Engineer: The target is a bacterial DUF3224 domain-containing protein: MMTRKSAFKITHWEEQDNEQWAGGKLTRTLATKEFTGELEGTAALEAIMLRLPGDDGVMSYVGVERIQCAIDGREGTFILTHHAEARRDERQATWKILPGSGTGGLTGIHGSGSITPDHDFILTYAFDEQ

The starting nanobody, numbered sequentially, is: QVQLVESGGGLVQPGGSLRLSCAASGFDFESYMMNWYRQVPGQGLEWVTSISPNENASYADSVKGRFTVSRDNPKSTVSLQMNSLKPEDTGVYYCMAMEIESLKYYHWGQGTQVTVSS

Computed backbone of the complex, before any changes:
């Protein structure tokens, strides 16, 4: 597994379609990003965000992010799936490269992603042997 | 050296208004959802409002129509305009920043007291 670090910024954030009921609020969110550093590229994320009512505003989302990039001399796309949950005292996030989603020079990519406290994107990845 | 500093709290009569401000530093403000929470005496911590990096706001039912949240990304500030205040709005108001993608990183301010009393 190789580990690569990139700076990133959210270049657009849009909330579409809402459903609100006594048990919470669901929001479709579209976001785009730019990455610079060891991975250079862009991304588009589509997510469904949930906010529960209550004292600490529990939040969760699932999402699908398409990343188009150059990394380690290879160019292509892959999908990063997102699942995150947040409470005032607890938080979890899982970001996985969807196996089989790689295109072009990224065919066979698998692994995971994360964000550092300094707000850098970390991709840990390898390629399938064929 | 992340800081969130709230200001603008105070004592106000029922039906009055206050404007809270939160100045942020030490993090990438535009990657964070900004939030206001309140600690009401005898109750738990309650979510009041959130505002996304693109200024889309959400409100608790108890404050809709009376409170307005806004943010100034170039100045790294978030504000809460509170109108038609009620005794039930009394509490300590906290600014909170939540990193919007991993949801792993949170920053809390120290709070500012709001007292609504006749």
């Amino acid at each position: 597994m190789m580990t690569r670090k990139s700076a990133f910024k959210i270049t657009h954030w849009e909330e579409q379609d809402n459903e609100q009921w006594a048990g919470g609020k669901l929001t479709r969110t579209l976001a785009t990003k730019e990455f610079t550093g060891e991975l250079e590229g862009t991304a588009a994320l589509e997510a469904i965000m949930l906010r529960l009512p209550g004292d600490d505003g529990v939040m969760s989302y699932v999402g699908v992010e398409r990343i188009q990039c150059a990394i380690d001399g290879r160019e292509g796309t892959f999908i990063l799936t997102h699942h995150a949950e947040a409470r005032r005292d607890e938080r979890q996030a899982t970001w996985k490269i969807l196996p089989g989603s790689g295109t072009g020079g990224l065919t066979g990519i698998h692994g995971s992603g994360s964000i550092t406290p300094d707000h850098d994107f970390i991709l840990t990845y390898a390629f399938d042997e064929q | 050296q992340v800081q969130l500093v709230e200001s603008g709290g105070g004592l106000v009569q029922p039906g009055g208004s206050l404007r809270l401000s939160c100045a942020a530093s030490g993090f990438d403000f535009e990657s964070y959802m900004m939030n206001w929470y309140r600690q009401v005496p005898g109750q738990g911590l309650e979510w009041v409002t959130s505002i996304s990096p693109n200024e889309n706001a959400s409100y608790a039912d108890s404050v809709k129509g009376r409170f307005t949240v806004s943010r100034d990304n170039p100045k790294s500030t978030v504000s809460l305009q509170m109108n038609s205040l009620k005794p039930e709005d009394t509490g300590v108001y906290y600014c909170m920043a939540m990193e919007i993608e991993s949801l792993k990183y949170y920053h809390w301010g120290q709070g500012t007291q709001v007292t609504v009393s006749s």

Analyst: All structures and effects on binding here are computed predictions, not measurements.

Engineer: The first trial is I100N/K104N in CDR3. Ile100 rests on target Ile10 and Trp13, and Lys104 on target Arg91 and Ala93. Is predicted binding stronger or weaker?

Analyst: Neither; about equal, so the starting design remains the running best. The pose changes: Asn100 only grazes the target, while Asn104 meets target Tyr61, Ala84 and the Glu85 backbone, perhaps compensating.

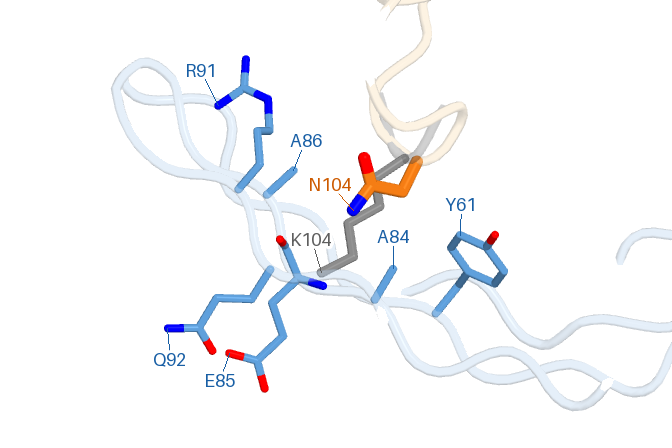
K104N near target Tyr61, Ala84 and Glu85, with the old binder overlaid on the new pose (old side chain gray, new orange, target blue). Each close-up shows one of several predicted models, with close polar atoms joined by dashes; the text counts only contacts that most of the models share.

Engineer: In CDR2, Ser50 hydrogen-bonds to target Arg51, and Asn56 touches target Glu15. Might S50T/N56Q be expected to bind more poorly?

Analyst: No; binding should be similar, and neither edit is kept. Thr50 loses the hydrogen bond and Gln56 shifts to target Glu14, suggesting that the original contacts are replaceable.

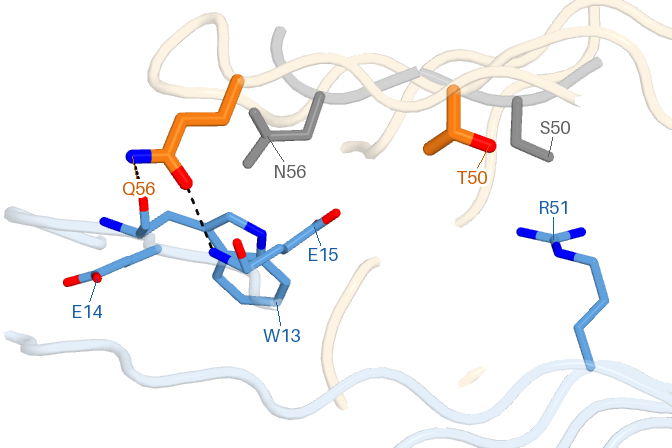
S50T/N56Q beside target Glu14, Glu15 and Arg51.

Engineer: S58L/I100T replaces CDR2's Ser58, which hydrogen-bonds to target Lys25, and the isoleucine against target Ile10 and Trp13. Is it a downgrade?

Analyst: Yes, a predicted downgrade. No reliable pose emerges, so lost hydrophobic packing at position 100 is only a possible cause.

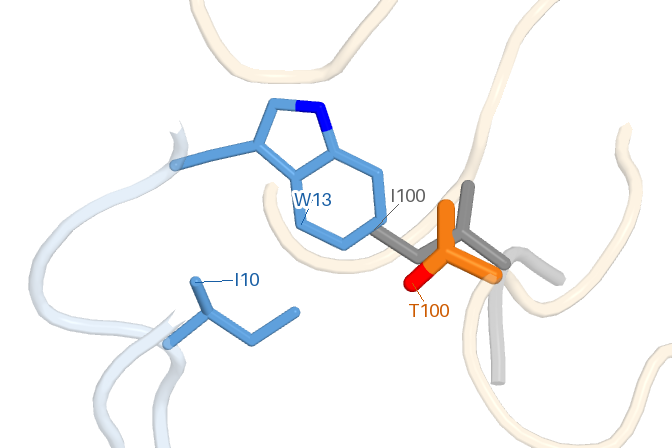
I100T with target Ile10 and Trp13.

Engineer: N56I/S58R changes the CDR2 partners of target Glu15 and Lys25. Is it tighter or looser than the running best?

Analyst: Looser, by prediction. Arginine might repel target Lys25, but the pose is too uncertain to tell.

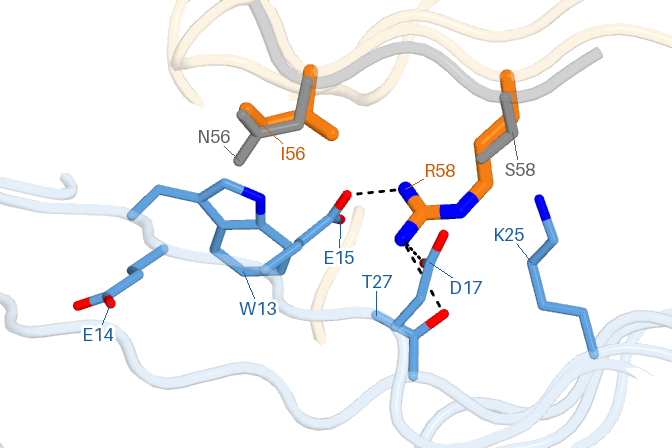
N56I/S58R near target Glu15, Asp17 and Lys25.

Engineer: CDR2's Ser52 skims target Trp13 and Glu15, and CDR3's Ser102 touches target Ile115. Imagine S52H/S102R: how would affinity compare?

Analyst: Lower affinity is expected. Both replacements are much bulkier and may crowd the interface, though no dependable pose confirms that.

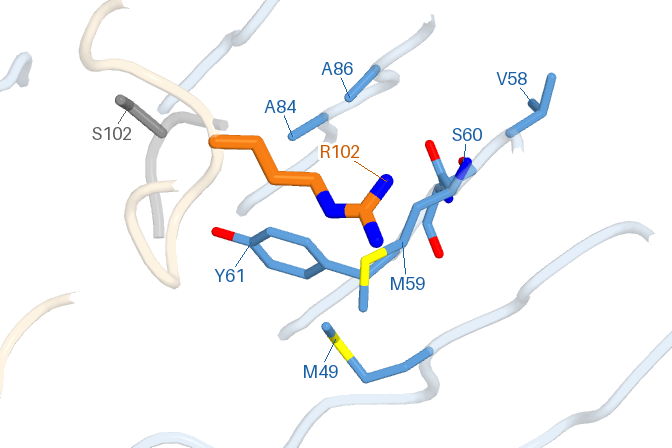
S102R overlaid on the earlier pose, near target Met59, Tyr61 and Ala84.

Engineer: In CDR3, Glu99 hydrogen-bonds to target His119, while Glu101 forms a salt bridge with target Lys33 near the like-charged Glu65. Is E99H/E101Q stronger or weaker?

Analyst: Weaker in the prediction, with the binder's placement unresolved. Glutamine cannot form that salt bridge, which may matter, but either edit could be responsible.

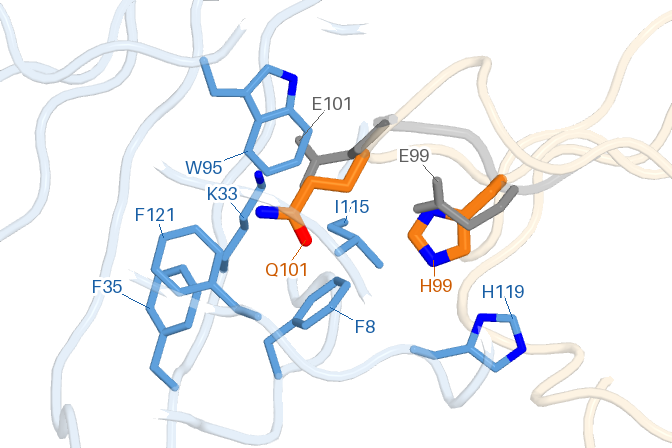
E99H/E101Q with target Lys33, Trp95 and His119.

Engineer: CDR1's Asp28 brushes target His119, and CDR2's Pro53 lies against target Trp13. Might D28N/P53A bind more poorly?

Analyst: Yes, poorer binding is expected. Alanine lacks proline's ring and rigidity, but without a trustworthy pose, contacts cannot explain the result.

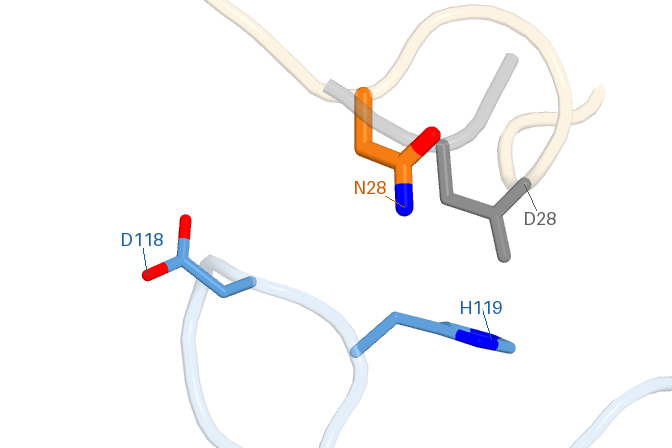
D28N beside target Asp118 and His119.

Engineer: Still on the starting design, CDR1's Ser31 touches target His119, and Ser58 hydrogen-bonds to target Lys25. Should S31L/S58E count as a downgrade?

Analyst: No, a predicted lateral move, and it is not kept. Leu31 adds contact with target Ile10, and Glu58 forms a salt bridge with Lys25. Binder Pro53 and Asn54 lose interactions with target Trp13, possibly cancelling the gains.

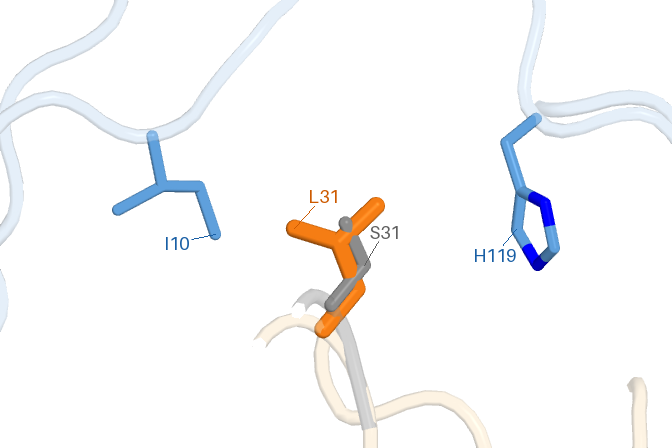
S31L with target Ile10 and His119.

Engineer: CDR2's Asn54 leans on target Trp13 and hydrogen-bonds to its backbone, while Ser58 bonds to target Lys25. Is N54A/S58F tighter or looser?

Analyst: Far tighter, as modelled, and it becomes the running best. Ala54 sits against target Glu15, and Phe58 against target Lys25 and Arg51. Those long side chains offer a surface for an aromatic ring, which plausibly outweighs the lost hydrogen bonds, though neither edit is isolated.

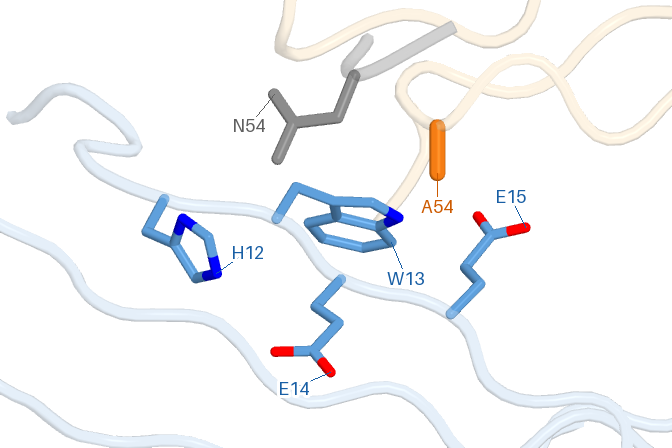
N54A beside target Trp13 and Glu15.

Engineer: In that design, CDR3's Ser102 touches target Trp95, and Leu103 nestles against target Met59 and Ala84 through Ala86. How would affinity compare with S102N/L103V?

Analyst: Predicted affinity is lower. Asn102 meets target Ile115 instead, and Val103 loses target Met59, Glu85 and a backbone hydrogen bond to Arg91. Valine may be too short for this patch.

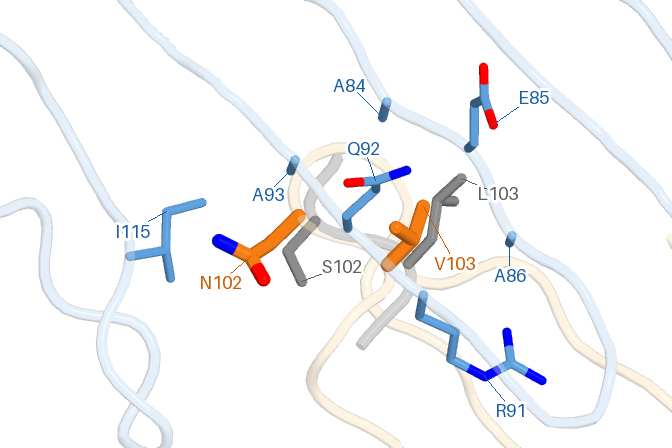
S102N/L103V near target Ala84, Ala86, Arg91 and Ile115.

Engineer: Y32K/S102H changes CDR1's Tyr32, which scarcely reaches target His119, and the serine on target Trp95. Stronger or weaker?

Analyst: Much weaker, computationally. Lys32 stays peripheral, while His102 lies against target Ala93 and Ile115, and binder Glu101 loses its Ile115 contact. Bulk at 102 may disturb the loop, although losing Tyr32 could also contribute.

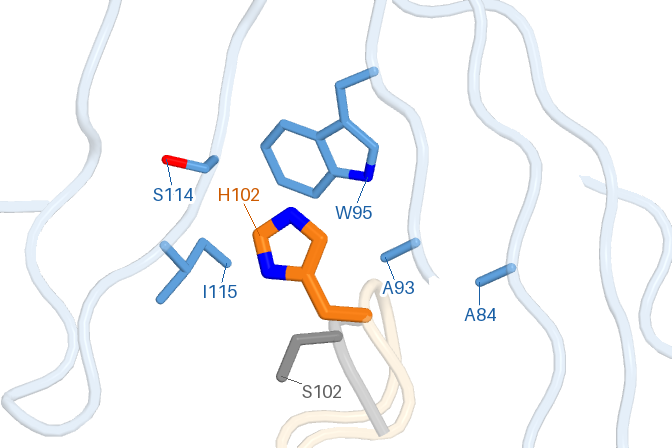
S102H with target Ala93, Trp95 and Ile115.

Engineer: Binder Pro53 and Ala54 rest on target Trp13 and Glu15, respectively. Might P53L/A54G bind more poorly?

Analyst: No; similar binding is expected, and the running best stands. Leu53 maintains the Trp13 contact while Gly54 makes little contact, so this part of CDR2 seems tolerant.

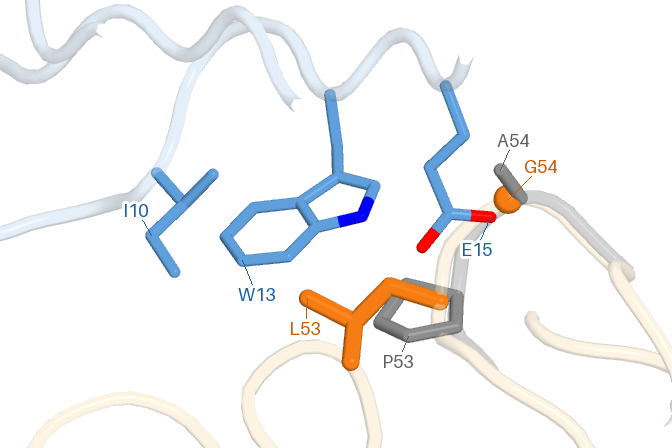
P53L/A54G near target Ile10, Trp13 and Glu15.

Engineer: Binder Asn56 now only skirts target Glu15, Lys25 and Thr27, while Phe58 covers target Lys25 and Arg51. Is N56T/F58Y a downgrade?

Analyst: No, essentially a lateral move in the prediction, and it is not carried forward. Thr56 hydrogen-bonds to Glu15, and Tyr58 keeps both of phenylalanine's partners, suggesting that either ring serves.

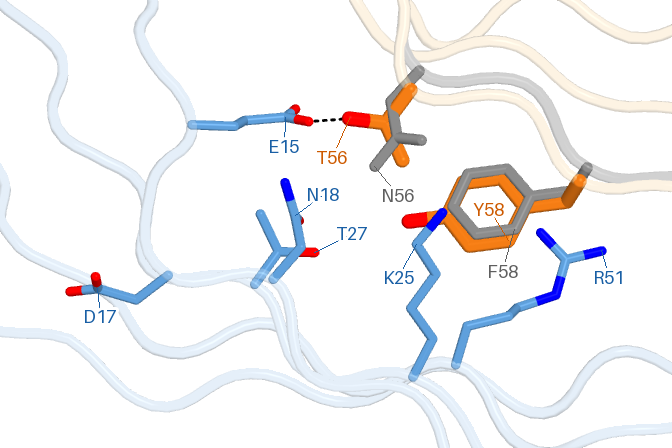
N56T/F58Y with target Glu15, Lys25 and Arg51.

Engineer: In CDR3, Glu101 pairs with target Lys33, and Tyr105 hydrogen-bonds to the backbone of target Ile115 while touching Thr116 and Pro117. Is E101I/Y105I tighter or looser?

Analyst: It is predicted to be looser. Ile101 reaches target Ile10, Trp13 and Leu45, but the salt bridge is gone, as is tyrosine's hydrogen bond. Extra hydrophobic contact apparently cannot replace those polar interactions.

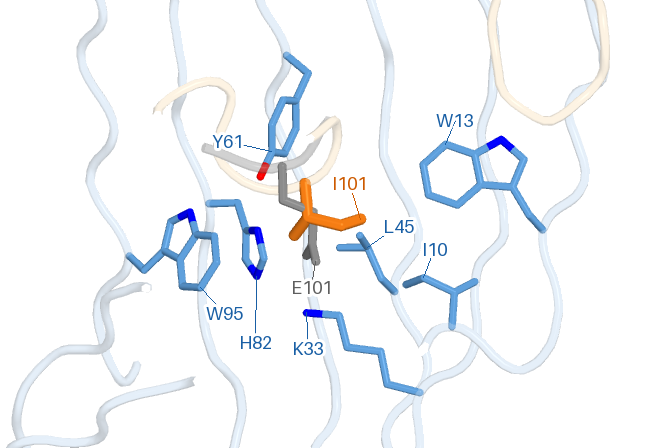
E101I among target Ile10, Trp13, Lys33, Leu45 and Trp95.

Engineer: Imagine E101S/Y106F, changing that same partner of target Lys33 and the CDR3 tyrosine against target Arg91. How would affinity compare?

Analyst: Computed affinity is lower. Phe106 still meets Arg91, but Ser101 retains only its backbone hydrogen bond to target Tyr61. Losing glutamate's charge and reach is the likelier cause.

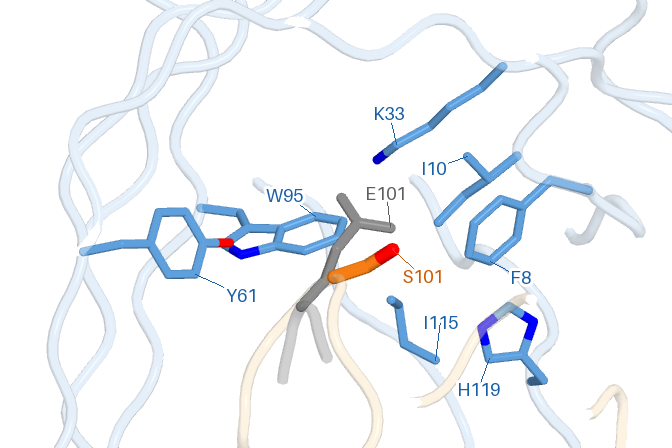
E101S near target Lys33, Tyr61 and Trp95.

Engineer: N56Y/F58S replaces the asparagine lightly touching target Glu15 and the ring on target Lys25 and Arg51. Stronger or weaker?

Analyst: Far weaker, as predicted. Tyr56 contacts target Glu15 and Asp17, but Ser58 finds no stable partner. This suggests that the ring matters at 58 and that one at 56 cannot substitute.

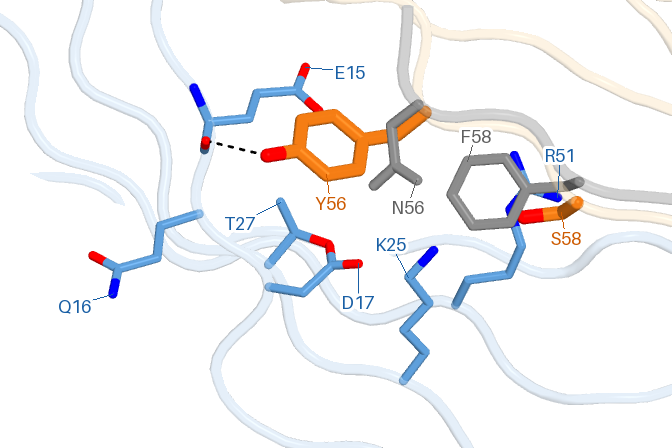
N56Y/F58S with target Glu15, Asp17, Lys25 and Arg51.

Engineer: Binder Pro53 lies on target Trp13, and Tyr106 on target Arg91. Might P53L/Y106R bind more poorly?

Analyst: No; it is expected to bind far better and becomes the running best. Leu53 stays on Trp13, while Arg106 forms a salt bridge with target loop residue Asp89 and still touches Arg91 despite their like charges. Since P53L/A54G makes little difference, the new bridge is the likelier cause, though Y106R never appears alone.

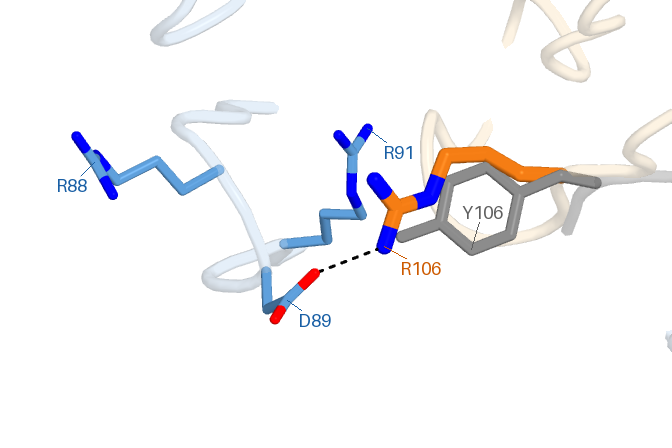
Y106R beside target Arg88, Asp89 and Arg91.

Engineer: Which design is best overall?

Analyst: The one carrying P53L/N54A/S58F/Y106R, with a confidently modelled interface and far better predicted binding than the start: QVQLVESGGGLVQPGGSLRLSCAASGFDFESYMMNWYRQVPGQGLEWVTSISLAENAFYADSVKGRFTVSRDNPKSTVSLQMNSLKPEDTGVYYCMAMEIESLKYRHWGQGTQVTVSS

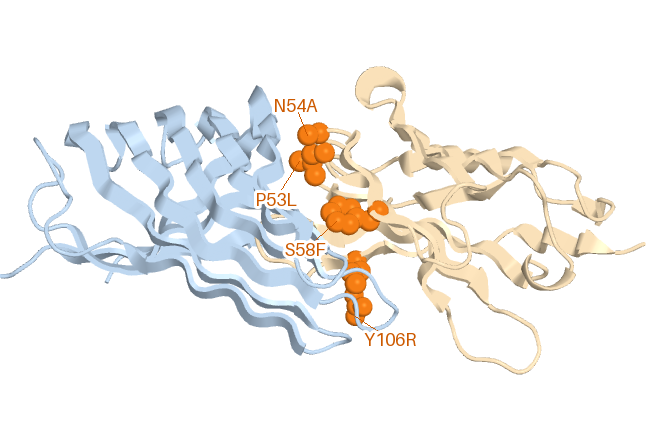
The final complex, with the target pale blue, the binder pale orange and the changed side chains as orange spheres.

Engineer: What does this target want from a binder?

Analyst: The edits come in pairs, so individual roles are inferred. The predictions favor an aromatic ring at binder position 58 against target Lys25 and Arg51, glutamate at 101 for target Lys33, and arginine at 106 for target Asp89. They also favor keeping binder Leu103 on the strand surface around target Met59 and Ala84, Tyr105 by target Ile115, and leucine or proline at 53 against target Trp13.

They disfavor shrinking the ring at binder position 58, removing the charge at 101, enlarging Ser102 or shortening Leu103. Added contacts alone do not reliably improve predicted binding, particularly when they come at the cost of a salt bridge.